The target is a WXG100 family type VII secretion target from Actinomadura.

Target sequence: MSDSFAISTQSLRESSSKIRQLGQQLSSRQEAMKSQVAGGPGVWGADEEGMAFGGAYQEVAAKMGELLGALAEAFDTVGHNLNVHADNVDAADEAVKKRLVEIERGIGGRA

Starting binder: MDKKFIEKQIKRIKKLKDKFRDVVNEFKKKSGSGFFMRIFKPLFDFVEDAIKQAEEILKKALH

Predicted complex (target, then binder):
Amino acid sequence: MSDSFAISTQSLRESSSKIRQLGQQLSSRQEAMKSQVAGGPGVWGADEEGMAFGGAYQEVAAKMGELLGALAEAFDTVGHNLNVHADNVDAADEAVKKRLVEIERGIGGRA
Amino acid sequence: MDKKFIEKQIKRIKKLKDKFRDVVNEFKKKSGSGFFMRIFKPLFDFVEDAIKQAEEILKKALH
């Protein structure tokens, strides 16, 4: 058997929580990297080689920061939509339960 | 669940993974492989692992 027959809402919400947590960790690392870049020579040294490295580092760090932000946004978007899907499944299940209760009342609800 | 949405997100994340690897390679070229790689390798490893976990989550959601 290669696949399960159903993805439970519990599984969807757990997956949502996990990927959103990863997205928040990516955002935290993005902010930490921005702070290191803002620290200037203290991060990479004030000597001649450190200063030359710092300039090249800042350019590539900015590109990495943009990528970390894009990844965090993508992860959050996926997580949000997994929760929305779980909400839709819950709403459909609740509607079925409500209809079954109404049917039971129509059959047996008279005194 | 919309399989088209999941497939679109898988493609989006794969494109970001490719760009991430390009930027890492650019990092290596500009900084050399010693000091810079020792400091930033944990970040690069974390991002790679996070992308793998996200891909696994999306593949499960597809099935």
């Amino acid at each position: 058997m290669s696949d399960s027959f159903a993805i439970s809402t519990q599984s969807l919400r757990e997956s949502s929580s996990k990927i959103r947590q990863l997205g928040q960790q990516l955002s935290s690392r993005q902010e930490a990297m921005k702070s290191q870049v803002a620290g200037g020579p203290g991060v990479w040294g004030a000597d001649e080689e450190g200063m030359a490295f710092g300039g090249a580092y800042q350019e590539v760090a900015a590109k990495m920061g943009e990528l970390l932000g894009a990844l965090a946004e993508a992860f959050d978007t996926v997580g949000h939509n997994l929760n929305v899907h779980a909400d839709n499944v819950d709403a459909a299940d609740e509607a079925v339960k409500k209809r079954l209760v109404e049917i039971e009342r129509g059959i047996g609800g008279r005194a | 669940m919309d399989k088209k949405f999941i497939e679109k997100q898988i493609k989006r994340i794969k494109k970001l993974k490719d760009k991430f690897r390009d930027v890492v390679n650019e990092f290596k070229k500009k900084s050399g492989s010693g000091f810079f790689m020792r400091i930033f390798k944990p970040l690069f490893d974390f991002v790679e692992d996070a992308i793998k976990q996200a891909e696994e989550i999306l593949k499960k959601a597809l099935h």

Every structure and binding effect described here is computed, not measured.

## D2Y and R12I

Is the D2Y/R12I mutant predicted to bind more strongly or more weakly than the starting design? More strongly, so it becomes the parent, the design that later edits build on.

In the binder's first helix, Asp2 has no steady contact, while Tyr2 reaches the target's Ile7, Leu12 and His85. Swapping Arg12 for isoleucine shifts its contact from the target's Ala74 to Val78. Both edits plausibly add hydrophobic packing, though their effects can't be separated.

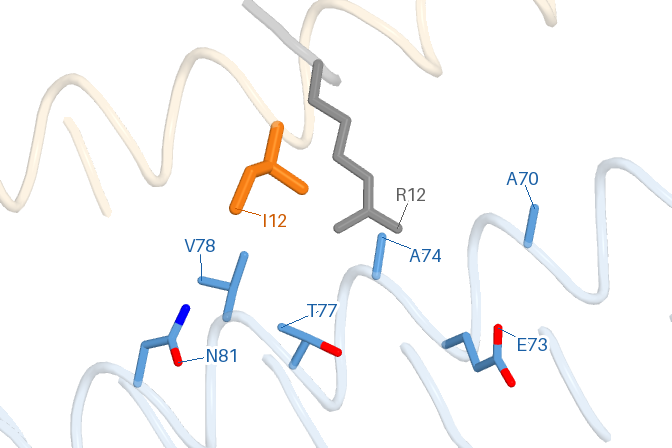
R12I near the target's Ala74 and Val78, with the old side chain gray, the new one orange and target residues blue. The close-ups each come from a single predicted structure, whose polar contacts are dashed; the text counts only contacts that most of the models share.

## I12V, L16I and F27E

Do I12V, L16I and F27E raise predicted binding? They don't; they lower it, and the parent stays.

Val12 still meets the target's Val78, and Ile16 keeps Leu71 while trading Ala70 for Ala74. Glu27 gains a salt bridge to the target's Lys63 but loses the phenylalanine's contact with Met64. A charge beside that greasy surface may be the cost.

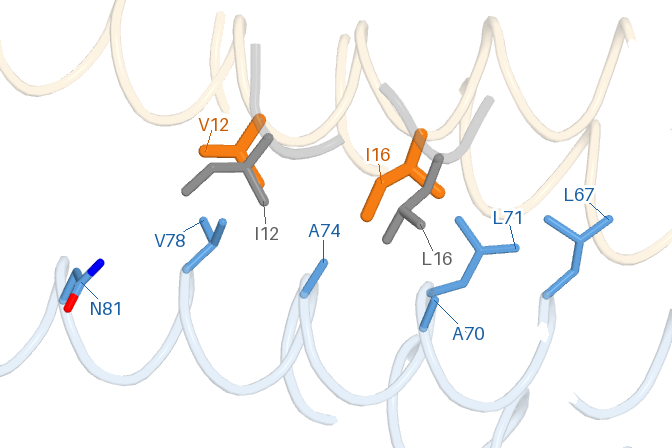
L16I and I12V near the target's Leu71, Ala74 and Val78.

## F27V, K30R and S31V

What would you expect F27V, K30R and S31V to do to binding? Probably nothing: the prediction is about level, and none is kept.

Val27 holds the target's Val60 but lets go of Met64. In the binder's loop, Arg30 preserves the lysine's salt bridge to the target's Glu59, and Val31 only grazes Val60. Losing the ring at 27 seems tolerable in this company.

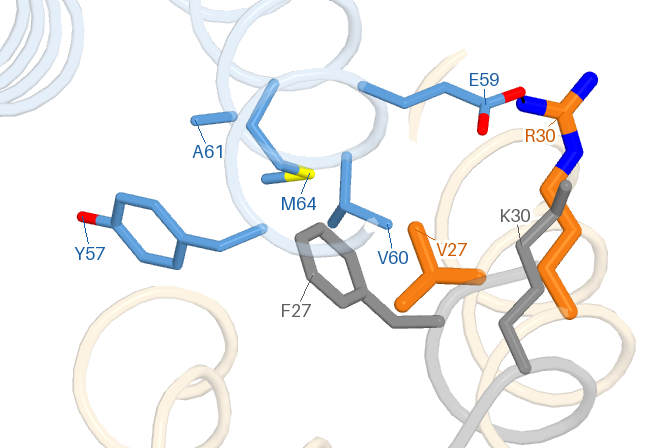
K30R and F27V near the target's Glu59, Val60 and Met64.

## F5M and G32F

Would F5M and G32F help or hurt the predicted interaction? Neither, really, so the parent stands.

Met5 keeps the target's Leu82 and His85 but drops Asn81. In the loop, Phe32 reaches the target's Phe53 and Ala56, where glycine had no steady partner. A loss and a gain may cancel.

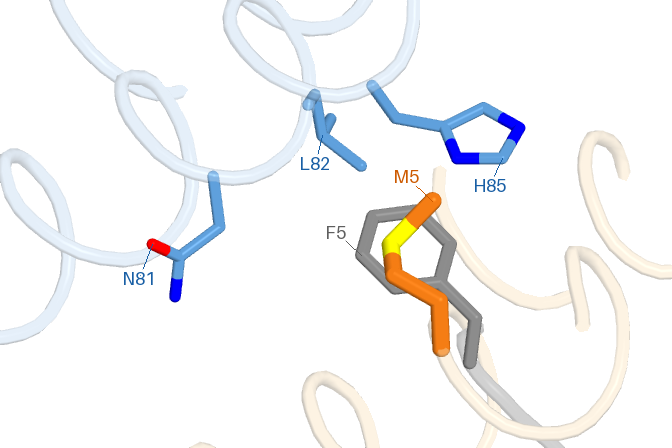
F5M beside the target's Asn81, Leu82 and His85.

## I12Y and K30R

Is the I12Y/K30R mutant a stronger or weaker predicted binder than the parent? Weaker, and it is dropped.

Tyr12 spans the target's Ala74 and Val78, but the binder's Gln9 and Ile13 both lose Val78, suggesting that the ring crowds its neighbors. Arg30 keeps the bridge to the target's Glu59 while approaching the like-charged Lys63, another possible cost.

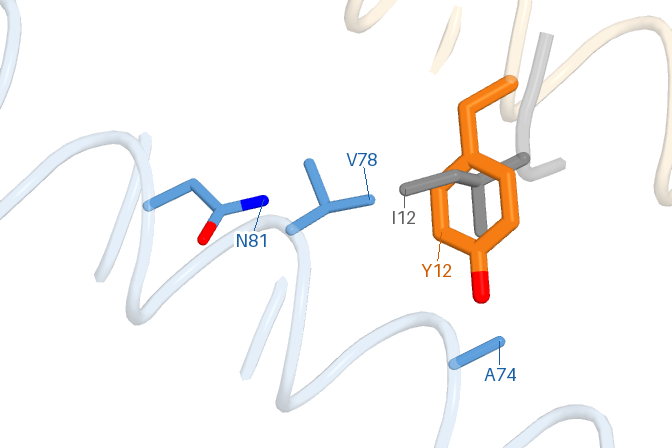
I12Y beside the target's Ala74, Val78 and Asn81.

## F40T, I51Y and A54W

Do F40T, I51Y and A54W improve computed binding? No, they lower it sharply, and the parent remains.

The mutant has no reliable modelled pose, so only the old contacts offer clues. In the parent's second helix, Ile51 rests on the target's Leu71, Ala54 sits against Phe75, and Phe40 skims Met33 and Phe53. Large rings at 51 and 54 may simply not fit, though shrinking residue 40 could also matter.

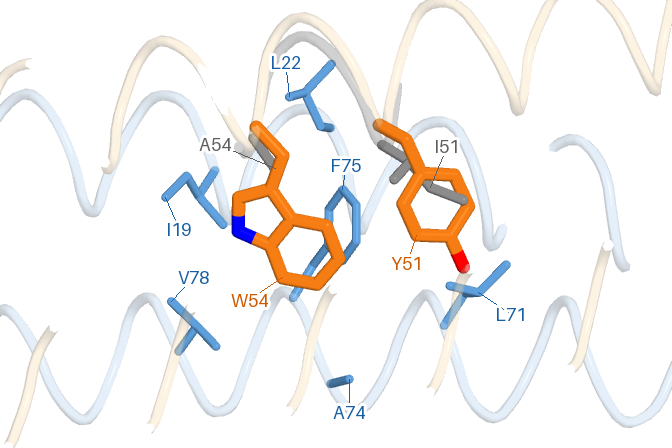
A54W and I51Y laid onto the parent's pose, near the target's Leu22, Leu71 and Phe75.

## M1S and G32F

What effect on binding would you expect from M1S and G32F? Probably a strengthening: the prediction improves, and this mutant is the new parent.

Neither the binder's first residue nor loop position 32 touches the target steadily, before or after. The contacts don't explain this gain.

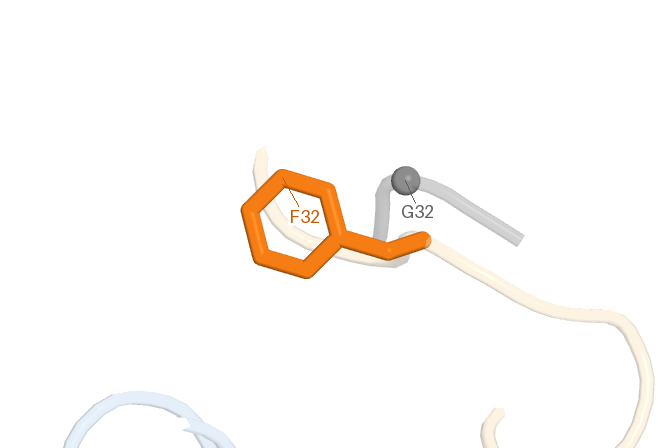
G32F, with no target residue close enough to be drawn.

## E26Y, F40W and L58F

Would E26Y, F40W and L58F help or hurt modelled binding? Hurt, and by a lot. All are discarded.

Trp40 keeps the target's Tyr57, hydrogen bonds to it, and spreads onto Met33, Val37, Ala61 and Met64. But Tyr26 gives up the salt bridge to the target's Lys63, the binder's Lys30 loses its bridge to Glu59, and Phe58 loses the leucine's contact with the target's Leu82. The added bulk may disturb the fit more than the new packing helps.

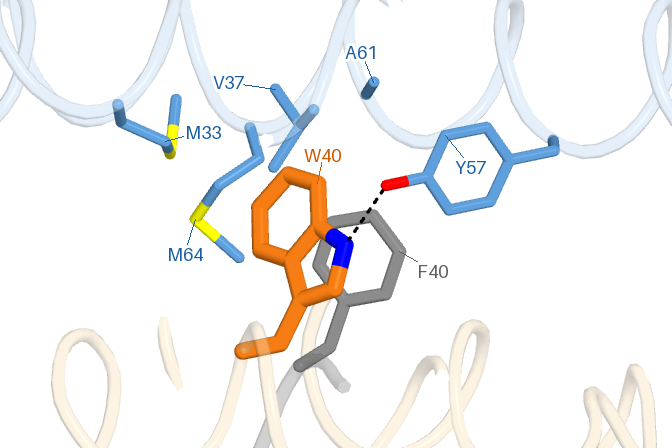
F40W among the target's Met33, Val37, Tyr57, Ala61 and Met64.

## L16F and I39L

Is the L16F/I39L mutant predicted to be stronger or weaker than the parent? Neither; it is about on par, and the parent stays.

Phe16 adds the target's Ala74 to the leucine's Ala70 and Leu71. Leu39 settles on the target's Tyr57, where isoleucine only brushed Phe53. There seems to be room for these hydrophobic swaps, but little reward.

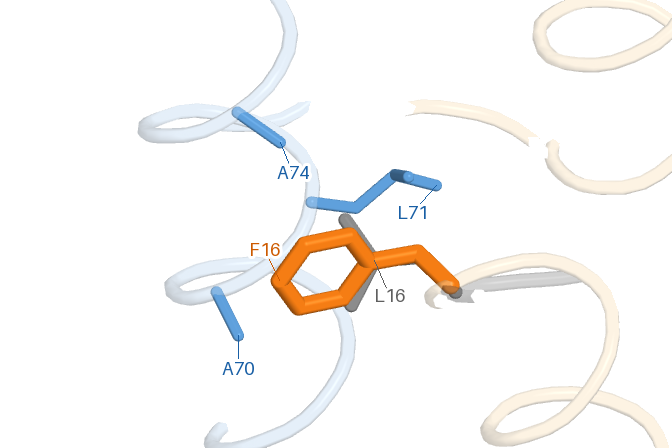
L16F against the target's Ala70, Leu71 and Ala74.

## Y2S, F36L and A61L

Do Y2S, F36L and A61L raise predicted binding? They do, and all three carry forward.

Ser2 gives up the target's Ile7 and Leu12, but hydrogen bonds to His85 and touches the target's Phe5. Near the binder's other end, Leu61 reaches the target's Ile7, Ser11, Leu12 and Ser15, where alanine had no steady contact. It thus appears to take over the hydrophobic patch that tyrosine vacates. Leu36 keeps the target's Phe53 and Tyr57 and adds Ala56. The credit belongs to the set.

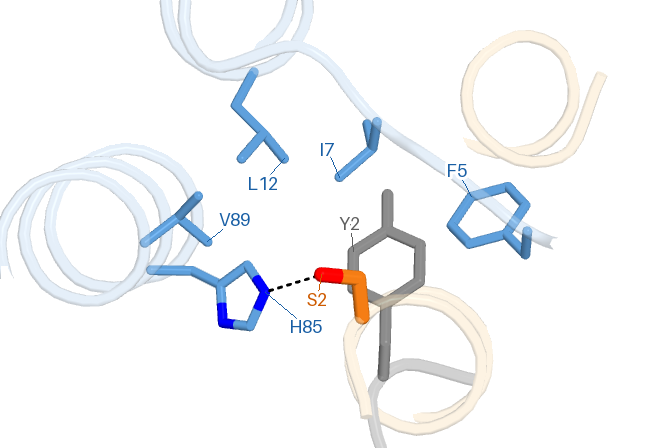
Y2S near the target's Phe5, Ile7, Leu12 and His85.

## F20L, F40H and A50S

What would you expect of binding with F20L, F40H and A50S? Probably no change; the computed result is level, and the parent holds.

Leu20 loosens the contact with the target's Leu67. Ser50 keeps the target's Leu26 and adds Phe75. His40 stays on the target's Tyr57, trading Val60 and Ala61 for Met64, so a similarly sized ring may be an adequate stand-in for phenylalanine.

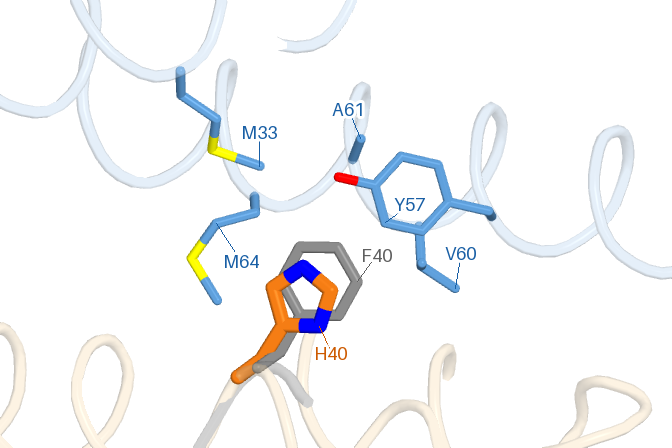
F40H near the target's Tyr57, Val60, Ala61 and Met64.

## L16A and K30R

Would L16A and K30R help or hurt the predicted interaction? Neither, and they are set aside.

Leu16 lies across the target's Leu71, Ala74 and Phe75, while alanine only grazes Leu71. The binder's Ile13 picks up the target's Val78 and its Ala50 picks up Phe75, which may compensate. Arg30 pairs with the target's Glu59 just as lysine does.

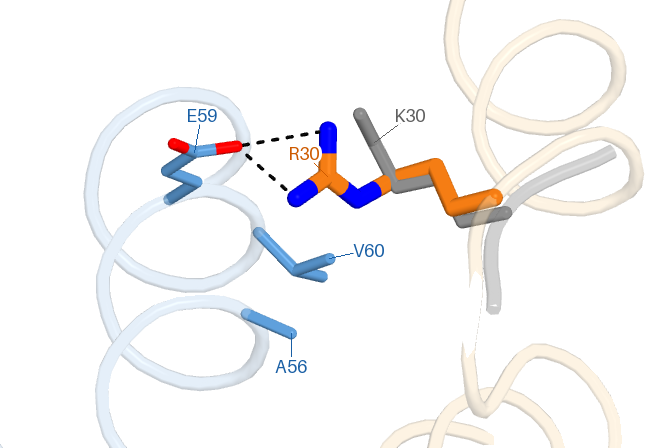
K30R near the target's Ala56, Glu59 and Val60.

## L36F, F40L and F46H

Is the L36F/F40L/F46H mutant a stronger or weaker binder in the model? Weaker, so the parent is unchanged.

Phe36 loses the leucine's hold on the target's Phe53, Ala56 and Tyr57. Leu40 keeps Val60 but leaves Tyr57 and Ala61. His46 retains the target's Arg29 but loses Gln25 and Leu26. Thinner packing along the binder's second helix is the likely cause.

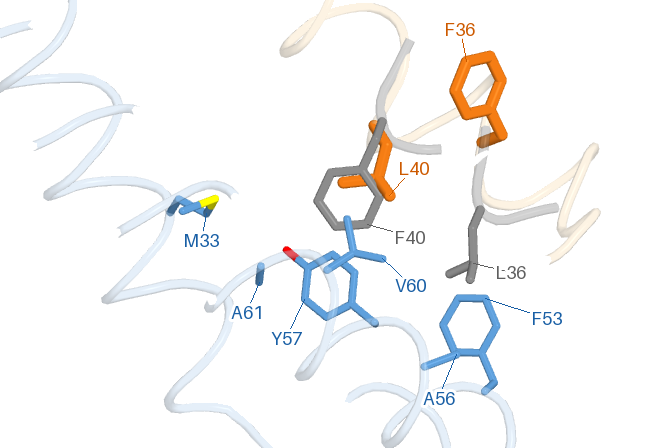
F40L and L36F near the target's Phe53, Ala56, Tyr57 and Val60.

## F20L and H63M

Do F20L and H63M increase predicted binding? They don't; it is flat, and neither is adopted.

Leu20 again eases away from the target's Leu67. At the binder's tail, Met63 just brushes the target's Phe5, where histidine had no steady contact. Both mutants carrying F20L come out level, suggesting that this ring is dispensable.

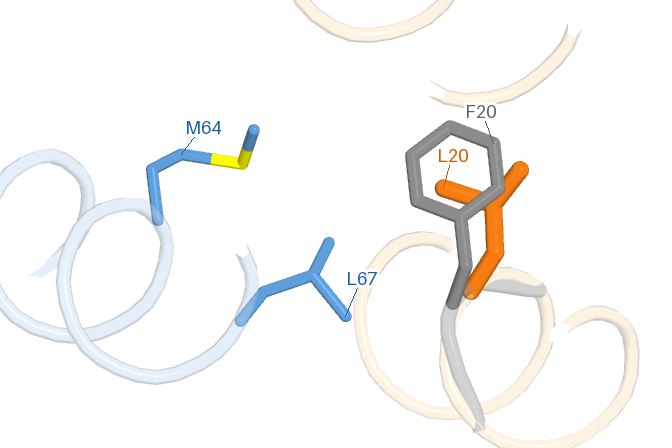
F20L beside the target's Met64 and Leu67.

## K19I, V23T and L36I

What would you expect K19I, V23T and L36I to do to binding strength? Probably nothing, according to the prediction, and the parent continues.

Ile19 skims the target's Leu67, as lysine does, while Thr23 sits more firmly than valine on Lys63 and Leu67. Ile36 keeps the target's Ala56 and Tyr57 and swaps Phe53 for Val60. Either branched side chain seems able to cover this patch.

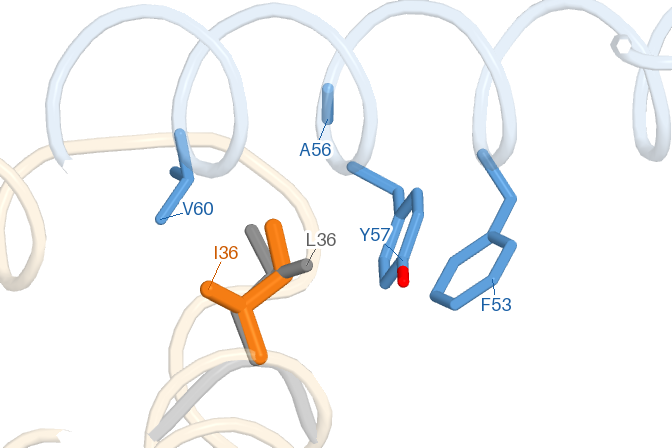
L36I near the target's Phe53, Ala56, Tyr57 and Val60.

## K30R and L62F

Would K30R and L62F help or hurt computed binding? Neither, really, and the parent is retained.

Arg30 keeps the salt bridge to the target's Glu59 and leans onto Ala56. Phe62 loses the leucine's contact with the target's Phe5, which appears to contribute little.

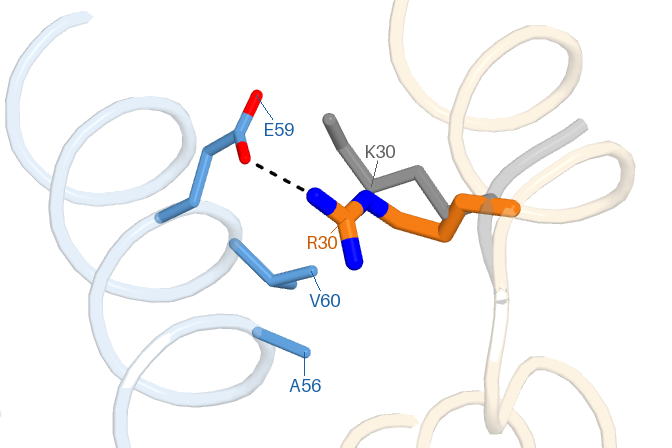
K30R beside the target's Ala56 and Glu59.

## S2D and F5M

Is the S2D/F5M mutant predicted to bind more tightly or more loosely? Neither; it matches the parent, which stays.

Asp2 keeps the hydrogen bond to the target's His85 and adds one to the backbone of Ile7, while Met5 again loses Asn81. Aspartate had no steady contact here in the starting design, so its role seems to depend on its surroundings.

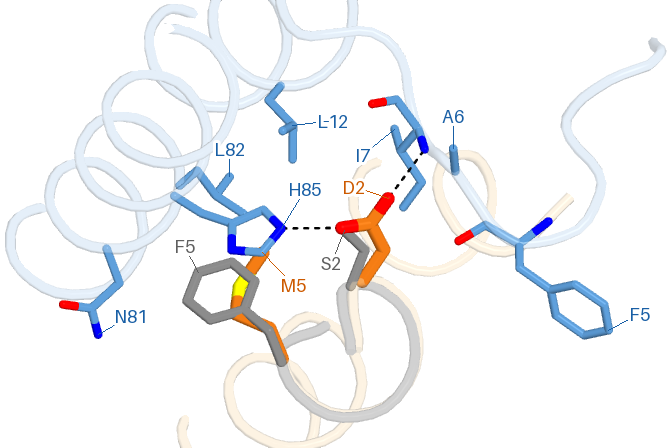
S2D and F5M near the target's Ile7, Asn81, Leu82 and His85.

## I12V and F32L

Do I12V and F32L raise modelled binding? No, it stays flat, and they aren't kept.

Val12 only grazes the target's Val78. In this parent, Phe32 rests on the target's Ala52 and Phe53, whereas Leu32 merely skims Ala56 and Val60. Both smaller side chains seem tolerated despite the lighter contact.

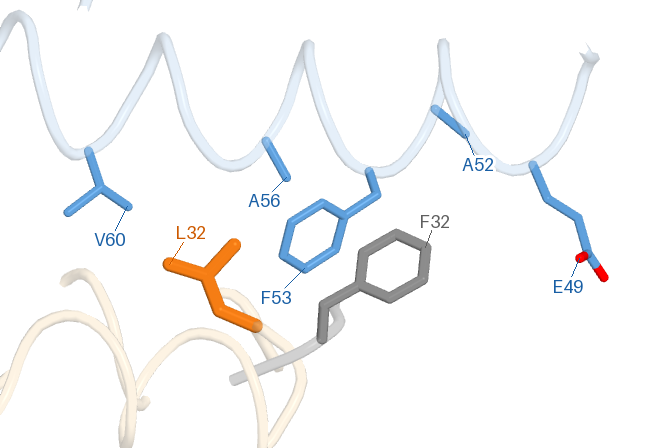
F32L near the target's Ala52, Phe53, Ala56 and Val60.

## What this target wants

The best design is the parent formed by Y2S, F36L and A61L. It differs from the start by M1S, D2S, R12I, G32F, F36L and A61L, and is predicted to bind far better, with a confidently modelled interface.

Final binder: SSKKFIEKQIKIIKKLKDKFRDVVNEFKKKSFSGFLMRIFKPLFDFVEDAIKQAEEILKKLLH

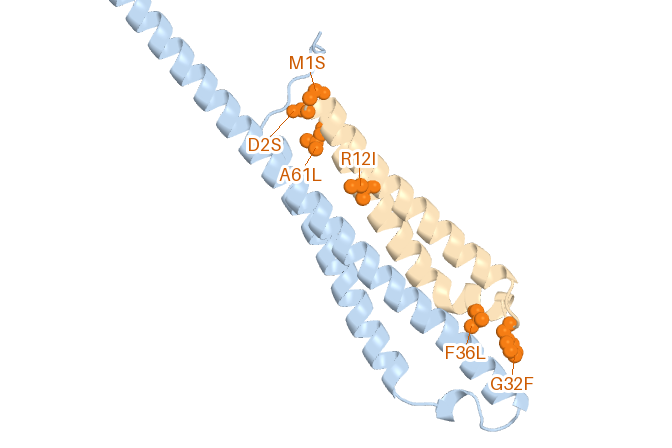
The final complex, with the target pale blue, the binder pale orange and side chains that differ from the start as orange spheres.

The predictions favor a long hydrophobic face across both binder helices. In the first, that means a modest branched residue at 12 against the target's Val78, with Ile13 and Leu16 near the target's Phe75. In the second, they favor leucine or isoleucine at 36 and a medium ring at 40 against the target's Tyr57. The binder's Phe46, Ile51, Ala54 and Leu58 meet the target's Leu26, Leu71, Phe75 and Leu82, respectively, and Leu61 covers its Ile7 and Leu12.

At the edges, the favored designs offer the target's His85 a small hydrogen-bonding partner at binder position 2, and its Glu59 a lysine or arginine at 30. Binder positions 5, 16, 20 and 32 accept other hydrophobic residues.

The predictions discourage large rings at binder positions 12, 51, 54 and 58, tyrosine at 26, glutamate at 27, histidine at 46, and threonine, leucine or tryptophan at 40. Each was tried alongside other edits, so these warnings are inferences from combinations.